The target is a crAss001_48 related protein from Acinetobacter.

Target sequence: MPNLSDKYIHKTDGTVIRAIQFSQENFINDHKLLRLLQQSRQFEINRYDFGMLENQFSLHLSAKTGELKQVKDNDWILLDNFGVFHVIDSSTFNETYQKAAEGWLVRVKVEQVELNRKLEALSPVVSQTVKPAAMSEKQWELLNRQWFHMTQYNQILIERIAEAEQQ

Starting nanobody, numbered sequentially along the chain: EVQLVESGGGTVQPGGSLRLSCEVSGTGLSIYSSGWDRQAPGKQRELVATITNRGKTNYADSVKGRFAISRDKDKNTVYLEMNNLKPEDTAVYYCDVLASRRDSTRVTYSWGQGTQVTVSS

Predicted structure:
């Protein structure tokens, strides 16, 4: 089973991303954020003292423009599917993403989103009333059967998700 | 320049024990956190254990109760005692360190070349 502790789902489009919150309290207690940042060499860490608080850390991530963007305490660092880091504040993160559920429900949600994208890609082709000239009669029959089964499967996944979220 | 040298790896039968060592060398260092992670063939790299400069420890659930991390501040050495080893513990183990020079605010995160641990009958 893959480790889902740093996985989050976009509440609207179902996109799965990796995200970790920057925290002064937890920054040195485990190395999860440091491991995430190692996938990019576009960051700086400095130490400082602030008032009576000693050994605080500042974290800056490089933007594409070359500007270093400060990561404030409690900001979230997201790694998207293209390998790009983003920084957003905690309230924006909580409005946009939810923690990936453990086990089977996370897998069902991811599968449903992926299947729906494939159905949307097929829809322009299979909605035609006339077979595309470049496609054989056999290929056309198989594609329509495939689309039918994918549609039924997608509906079942939607129903499974709805049932799990009622409980 | 922080250099890390891991040692103590090897082959052991299931139920056996090993002690990994990581010597951290460099002049005038402040070490904030040290740890171990591991990577098995074909798997993602995973956190095993960490210890902070104040002695707080953190462990992966898969190793709690079997592994113990410690450090010797005088020798700048981090240890991982591994007991009741299982075949699934087979991996390359990497030491890592979060540190700065005492005369610098710049903090670096470094890791070593790794040491192989193999648990097989």
């Amino acid at each position: 089973m893959p480790n889902l502790s740093d996985k989050y789902i976009h509440k609207t489009d179902g996109t799965v991303i990796r995200a970790i919150q920057f925290s002064q309290e937890n920054f040195i207690n485990d190395h999860k954020l440091l491991r995430l940042l190692q996938q990019s060499r576009q960051f700086e860490i400095n130490r400082y003292d602030f008032g009576m608080l000693e050994n605080q850390f500042s974290l800056h991530l490089s933007a594409k423009t070359g500007e270093l963007k400060q990561v404030k305490d409690n900001d979230w660092i997201l790694l998207d599917n293209f390998g790009v880091f983003h920084v957003i504040d905690s309230s924006t993160f909580n409005e946009t993403y939810q923690k990936a559920a453990e086990g089977w429900l996370v897998r069902v949600k991811v599968e449903q989103v992926e299947l729906n994208r494939k159905l949307e890609a097929l829809s322009p082709v299979v909605s035609q009333t006339v077979k595309p000239a470049a496609m054989s009669e056999k290929q056309w029959e198989l594609l329509n059967r495939q689309w039918f089964h994918m549609t039924q499967y997608n509906q079942i996944l939607i129903e499974r998700i709805a049932e799990a979220e009622q409980q | 320049e922080v250099q890390l040298v891991e040692s103590g790896g090897g082959t052991v039968q299931p139920g056996g024990s090993l002690r990994l060592s990581c010597e951290v060398s460099g002049t005038g260092l402040s070490i904030y956190s040290s740890g171990w992670d591991r990577q098995a063939p074909g798997k993602q790299r995973e956190l095993v254990a960490t210890i902070t400069n104040r002695g707080k420890t953190n462990y992966a659930d898969s190793v709690k109760g079997r592994f113990a991390i410690s450090r010797d501040k005088d020798k700048n050495t981090v240890y991982l005692e591994m007991n009741n080893l299982k075949p699934e513990d087979t991996a390359v183990y990497y030491c890592d360190v979060l540190a700065s020079r005492r005369d610098s605010t710049r903090v670096t995160y470094s890791w070593g070349q790794g040491t192989q641990v193999t648990v097989s009958s």

All structures and effects described here come from computation, not from experiment.

The first step combines Y32H, S34R, T52V and S104T. The binder's Y32 hydrogen-bonds to target R47 and rests against R47 and F57, while S34 grazes target H31. T52 sits against target I28 and N29, and the backbone of S104 bonds to R47. The predicted interaction between the target and this variant suffers badly. No reliable pose emerges, so no single replacement can be blamed, and the starting design remains the reference.

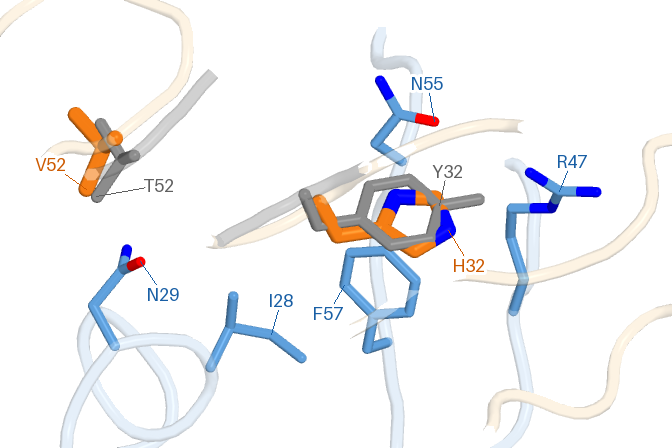
Y32H and T52V near target I28, N29, R47 and F57, with old side chains in gray, new ones in orange and target residues in blue. Only one of the repeated predictions is pictured each time, with dashes for its possible hydrogen bonds; a bond that most other predictions lack is treated as absent in the text.

Next come S34T, beside target H31, and V107A in CDR3. V107 pairs backbone to backbone with target I45 and lies against I45, N46, R47 and F57. The expected effect on affinity is detrimental. Threonine grazes H31 as serine did, while alanine keeps the backbone bond but no longer reaches N46 or R47. Poorer coverage of the target's strands is the likelier cause, though the two changes are not separated.

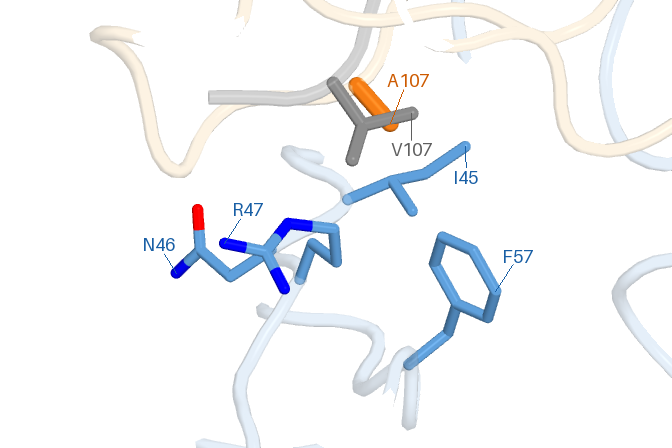
V107A with target I45, N46, R47 and F57.

S33D and D96E alter two partners of target H31. Both hydrogen-bond to it, with S33 also bonding to the backbone of target I28 and D96 forming a salt bridge with target R35. Put simply, the pair is predicted to make the binder stick less tightly. Glutamate preserves both interactions of D96, but aspartate loses those of S33 and only brushes target N29, which points toward position 33.

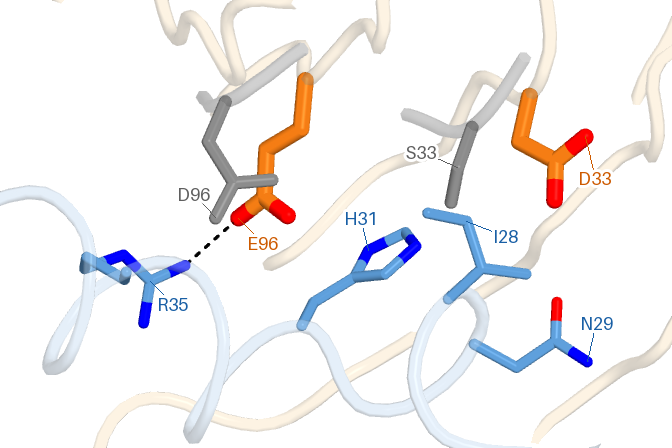
S33D and D96E with target I28, N29, H31 and R35.

The following step tries Y32S, L98Y, S100L and S104M. Binder Y32, S100 and the backbone of S104 all hydrogen-bond to target R47, and L98 nestles against target F27 and L34. The modelled interaction suffers severely. There is no dependable pose to inspect, although changing three partners of R47 at once could plausibly unseat the binder.

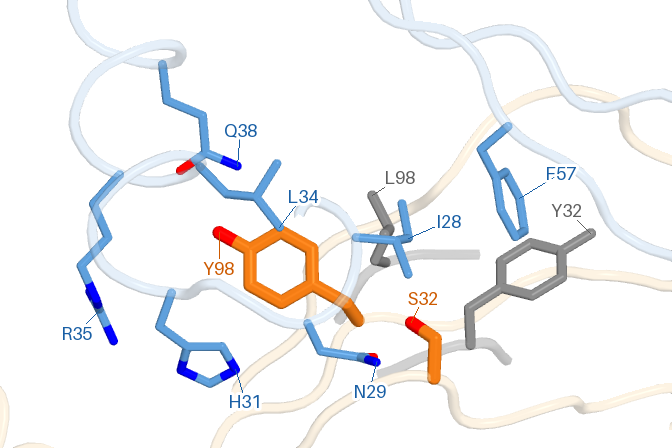
L98Y and Y32S with target I28, H31, L34 and F57.

V107S, on its own, puts a small polar side chain where valine covers target I45, N46, R47 and F57. The predicted effect on affinity is strongly detrimental. The backbone bond survives, but only I45 remains in contact. Together with the alanine variant, this suggests that strand pairing is not enough and that the position needs nonpolar bulk.

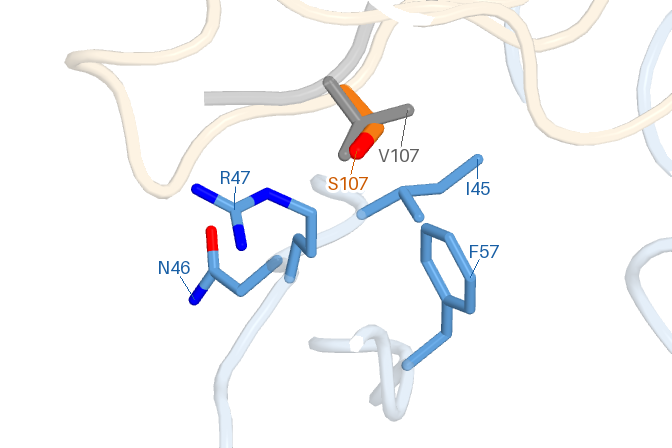
V107S with target I45, N46, R47 and F57.

N58H and S100Y change a CDR2 asparagine that skims target N29 and D30 and a CDR3 serine bonded to target R47. This binder is expected to hold the target much less tightly. It finds no convincing pose, so crowding by the two rings is only a guess.

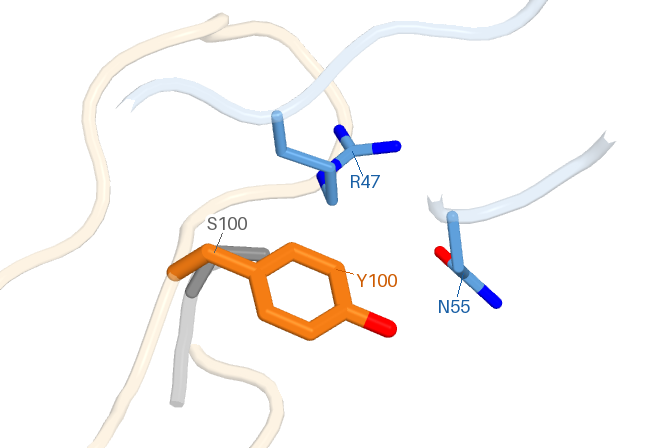
S100Y with target R47 and N55.

T108D changes a CDR3 residue that has no consistent contact with the target. The computed interaction benefits, and this variant becomes the reference. The aspartate hydrogen-bonds to target Q38, whose amide is a suitable donor for a carboxylate. The pose also shifts: binder D37 trades its salt bridge with target R35 for a bond to H31, Y109 bonds to H31 too, and R54 meets target E54. The gain may owe as much to this reseating as to the new bond.

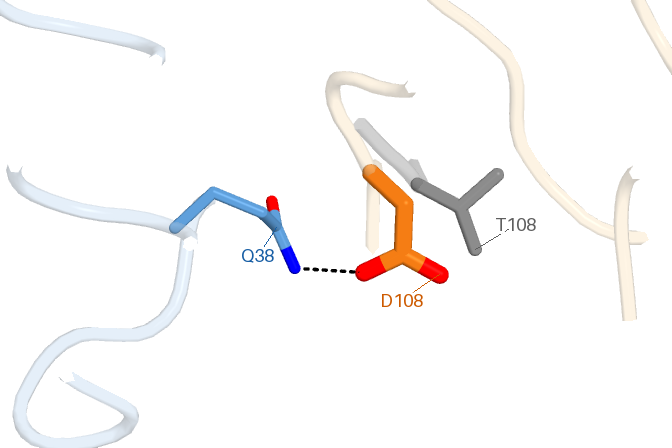
T108D with target Q38.

Y109S removes a CDR3 ring that lies along target H31, L34 and R35 and hydrogen-bonds to H31, while its backbone bonds to Q38. The expected effect on affinity is unfavorable. Serine keeps the backbone bond and adds one to target Q39, but the packing along the helix disappears and the binder shifts. A polar contact apparently cannot make up for that lost surface.

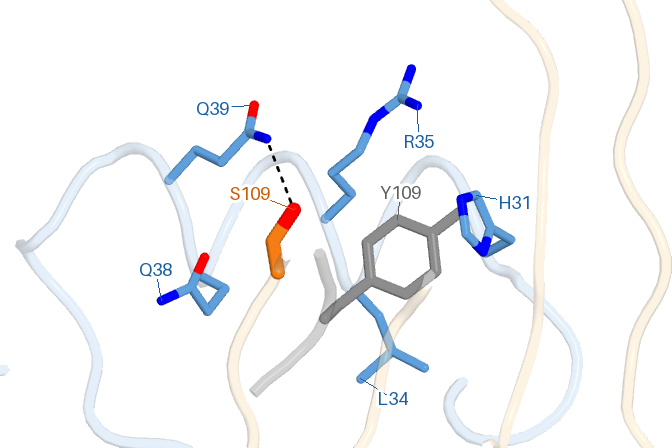
Y109S with target H31, L34, R35, Q38 and Q39.

The next step brings together Y32N, D96E, L98F and D108N. In the reference, Y32 engages target R47 and F57, D96 grazes H31, L98 touches I28 and F57, and D108 bonds to Q38. The binder is predicted to stick far less tightly. E96 forms a salt bridge with target R35 and F98 contacts I28, L34 and I45, but N32 retains only F57 and N108 hardly reaches Q38. The losses at R47 and Q38 may outweigh those gains.

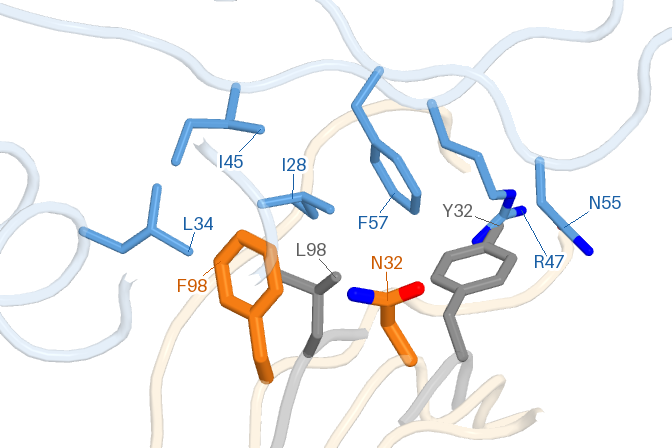
Y32N and L98F with target I28, L34, I45, R47 and F57.

S30I, S34L, R102Y and R106K follow. Of the old residues, only R106 has a steady contact, lying against target E44 in a salt bridge. The predicted interaction benefits, and all four replacements enter the reference. K106 stays against E44 without the bridge, I30 brushes target R47, the binder's new L34 brushes H31, and Y102 has no lasting partner. These contacts explain little. The pose does move, letting binder S33 bond again to target I28 and H31 and bringing Y32 onto target L59, but no one replacement can be credited.

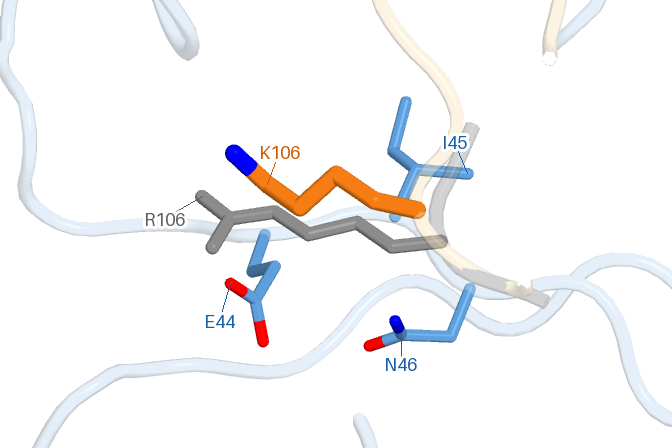
R106K with target E44, I45 and N46.

Y32W and R54K change the tyrosine that bonds to target R47 and covers F57 and L59, along with a CDR2 arginine now without a steady partner. The modelled effect on affinity is detrimental. Tryptophan lies against all three target residues but makes no hydrogen bond, and K54 remains unengaged. This suggests that tyrosine's hydroxyl matters as well as its ring.

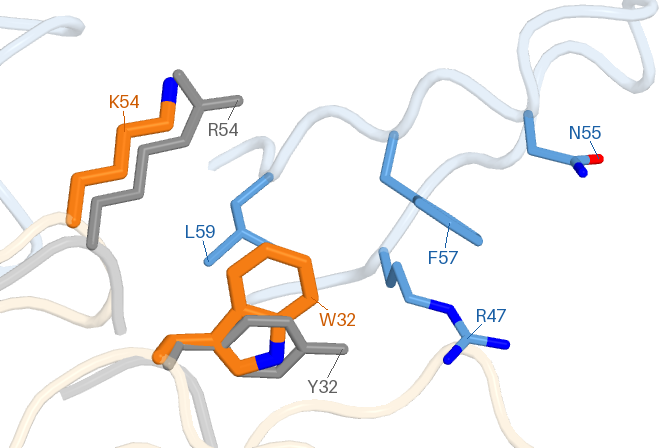
Y32W and R54K with target R47, F57 and L59.

R54G and Y109H alter that same unengaged arginine and the ring lying on target H31, L34 and R35. Together they are expected to loosen the binder's grip greatly. Histidine still touches L34 and R35 and bonds to the backbone of R35, but it loses H31 and Q38. As the pose shifts, CDR2 also loses contacts with target I28 and N26. A more polar ring may suit the helix poorly, or glycine may make CDR2 too flexible.

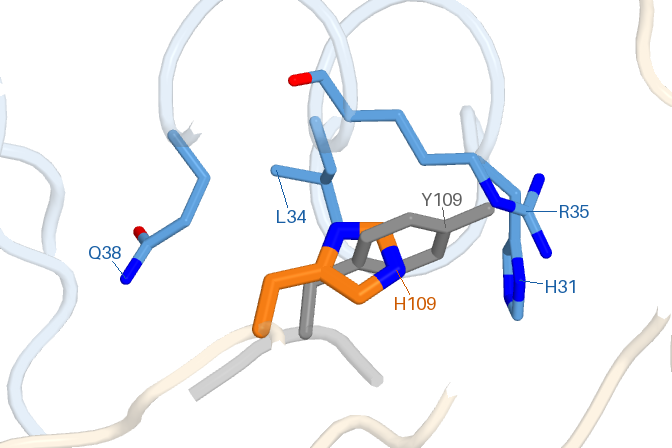
Y109H with target H31, L34, R35 and Q38.

Another step combines S33M, G35M, I51T and K106H. S33 bonds to target I28 and H31, G35 and I51 skim target H31 and N29 respectively, and K106 rests on E44. The computed interaction suffers heavily. H106 and M35 keep much the same contacts and T51 has no steady one, while M33 loses both hydrogen bonds and only grazes N29. Binder T50 also loses contacts with N29 and H31. As with aspartate, disruption around position 33 is a reasonable suspect.

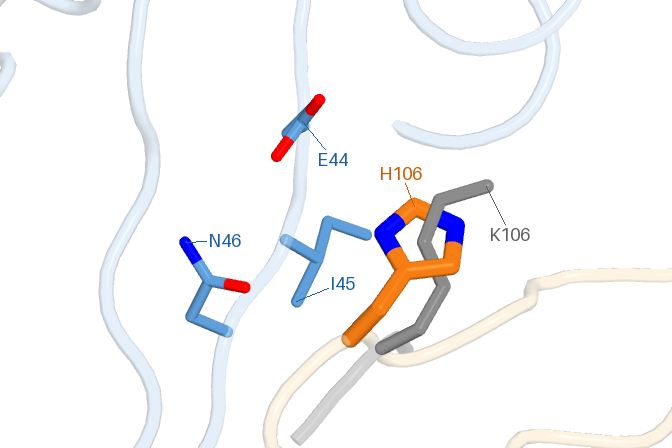
K106H with target E44, I45 and N46.

I30Y and Y109L change a CDR1 isoleucine that just reaches target R47 and the tyrosine covering target H31, L34 and R35. The predicted effect on affinity is beneficial, and the pair joins the reference. Y30 settles against target R47 and E54, while leucine preserves the helix contacts and the backbone bond to Q38. Position 109 thus seems to need hydrophobic reach more than aromaticity. The added surface at position 30 may supply the gain, though neither replacement is tested alone.

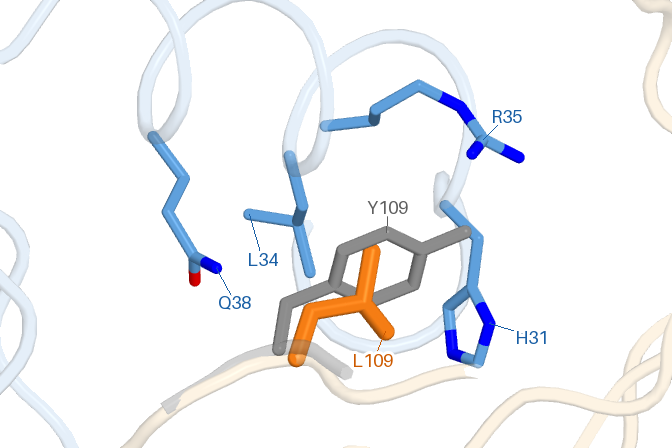
Y109L with target H31, L34, R35 and Q38.

Y32M, L98V, T105S and L109V all alter interface residues. Y32 engages target R47, F57 and L59, L98 touches I28 and L34, T105 bonds to N46 and the R47 backbone, and L109 lines the helix. The variant is predicted to stick much less tightly. S105 keeps its bonds, but in a shifted pose M32 loses R47 and L59, V98 loses I28, and V109 loses H31 and L34. Several hydrophobic contacts thinning at once probably account for the drop.

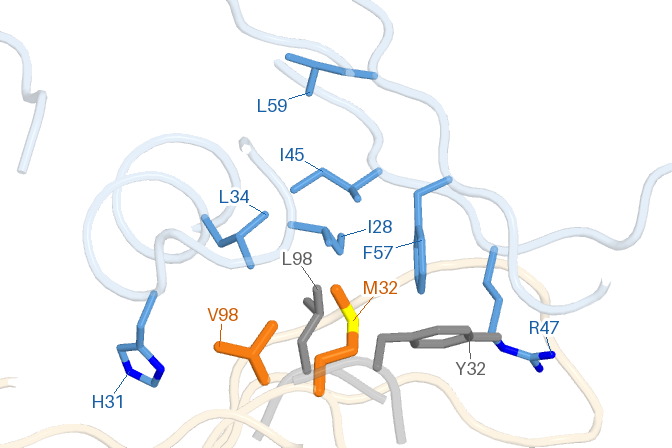
Y32M and L98V with target I28, H31, L34, R47, F57 and L59.

S33N and S100K replace the serine bonded to target I28 and H31 and another that now only skims R47. The modelled interaction suffers greatly. Asparagine keeps both bonds and adds one to target N29, while lysine brushes R47, D49 and F50. The pose shifts, however, pulling binder Y32 off target L59 and binder L47 off H31. Extra bulk at 33 or a positive charge near target R47 could be responsible, since the bonds alone do not explain the result.

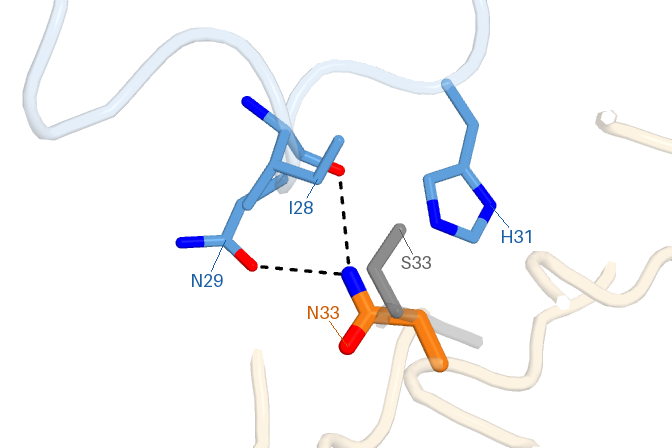
S33N with target I28, N29 and H31.

N58F changes an asparagine now tucked against target M1 and N29. The expected effect on affinity is strongly detrimental. Phenylalanine loses M1 and scarcely touches N29, and binder S33 loses its bond to target I28. This site probably has little room for a ring, which would also fit the earlier histidine variant.

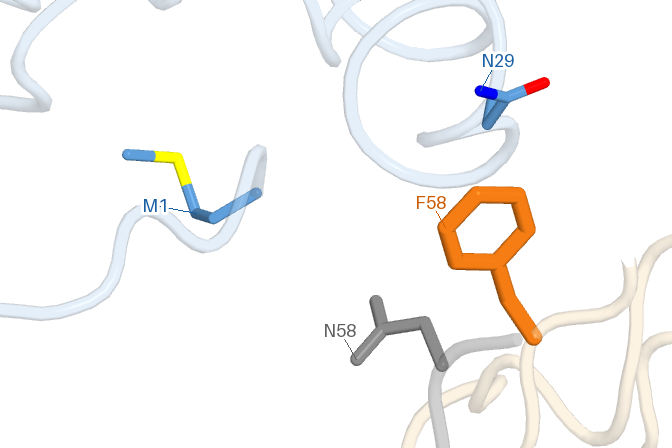
N58F with target M1 and N29.

The best design overall carries S30Y, S34L, R102Y, R106K, T108D and Y109L, and is predicted, with a confident interface, to bind far better than the starting nanobody.

Final sequence: EVQLVESGGGTVQPGGSLRLSCEVSGTGLYIYSLGWDRQAPGKQRELVATITNRGKTNYADSVKGRFAISRDKDKNTVYLEMNNLKPEDTAVYYCDVLASRYDSTKVDLSWGQGTQVTVSS

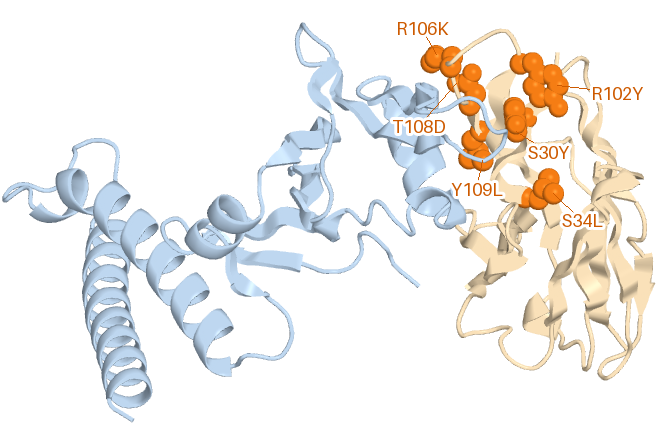
The whole final complex, with the target in pale blue, the binder in pale orange and the side chains that differ from the start as orange spheres.

The predictions favor a binder that holds both the target's strands and its neighboring helix. Along target I45 to R47, they favor backbone pairing through binder positions 105 and 107, with valine's nonpolar bulk at 107. Tyrosine at 32 bonds to target R47 while covering F57 and L59, and a second tyrosine at 30 extends the contact to E54.

On the helix, the preference is for leucine at 98 against target I28 and L34, and for leucine or tyrosine at 109 across H31, L34 and R35. Compact polar residues suit the region around target I28, N29 and H31, namely binder S33, T50, N58 and D96. Aspartate at 108 helps when introduced, although its bond to Q38 is not a firm feature of the final model.

The predictions argue most directly against small polar side chains at 107 or 109 and against a bulky ring at 58. Replacing Y32 or enlarging S33 also looks unfavorable, though that evidence comes only from combined replacements.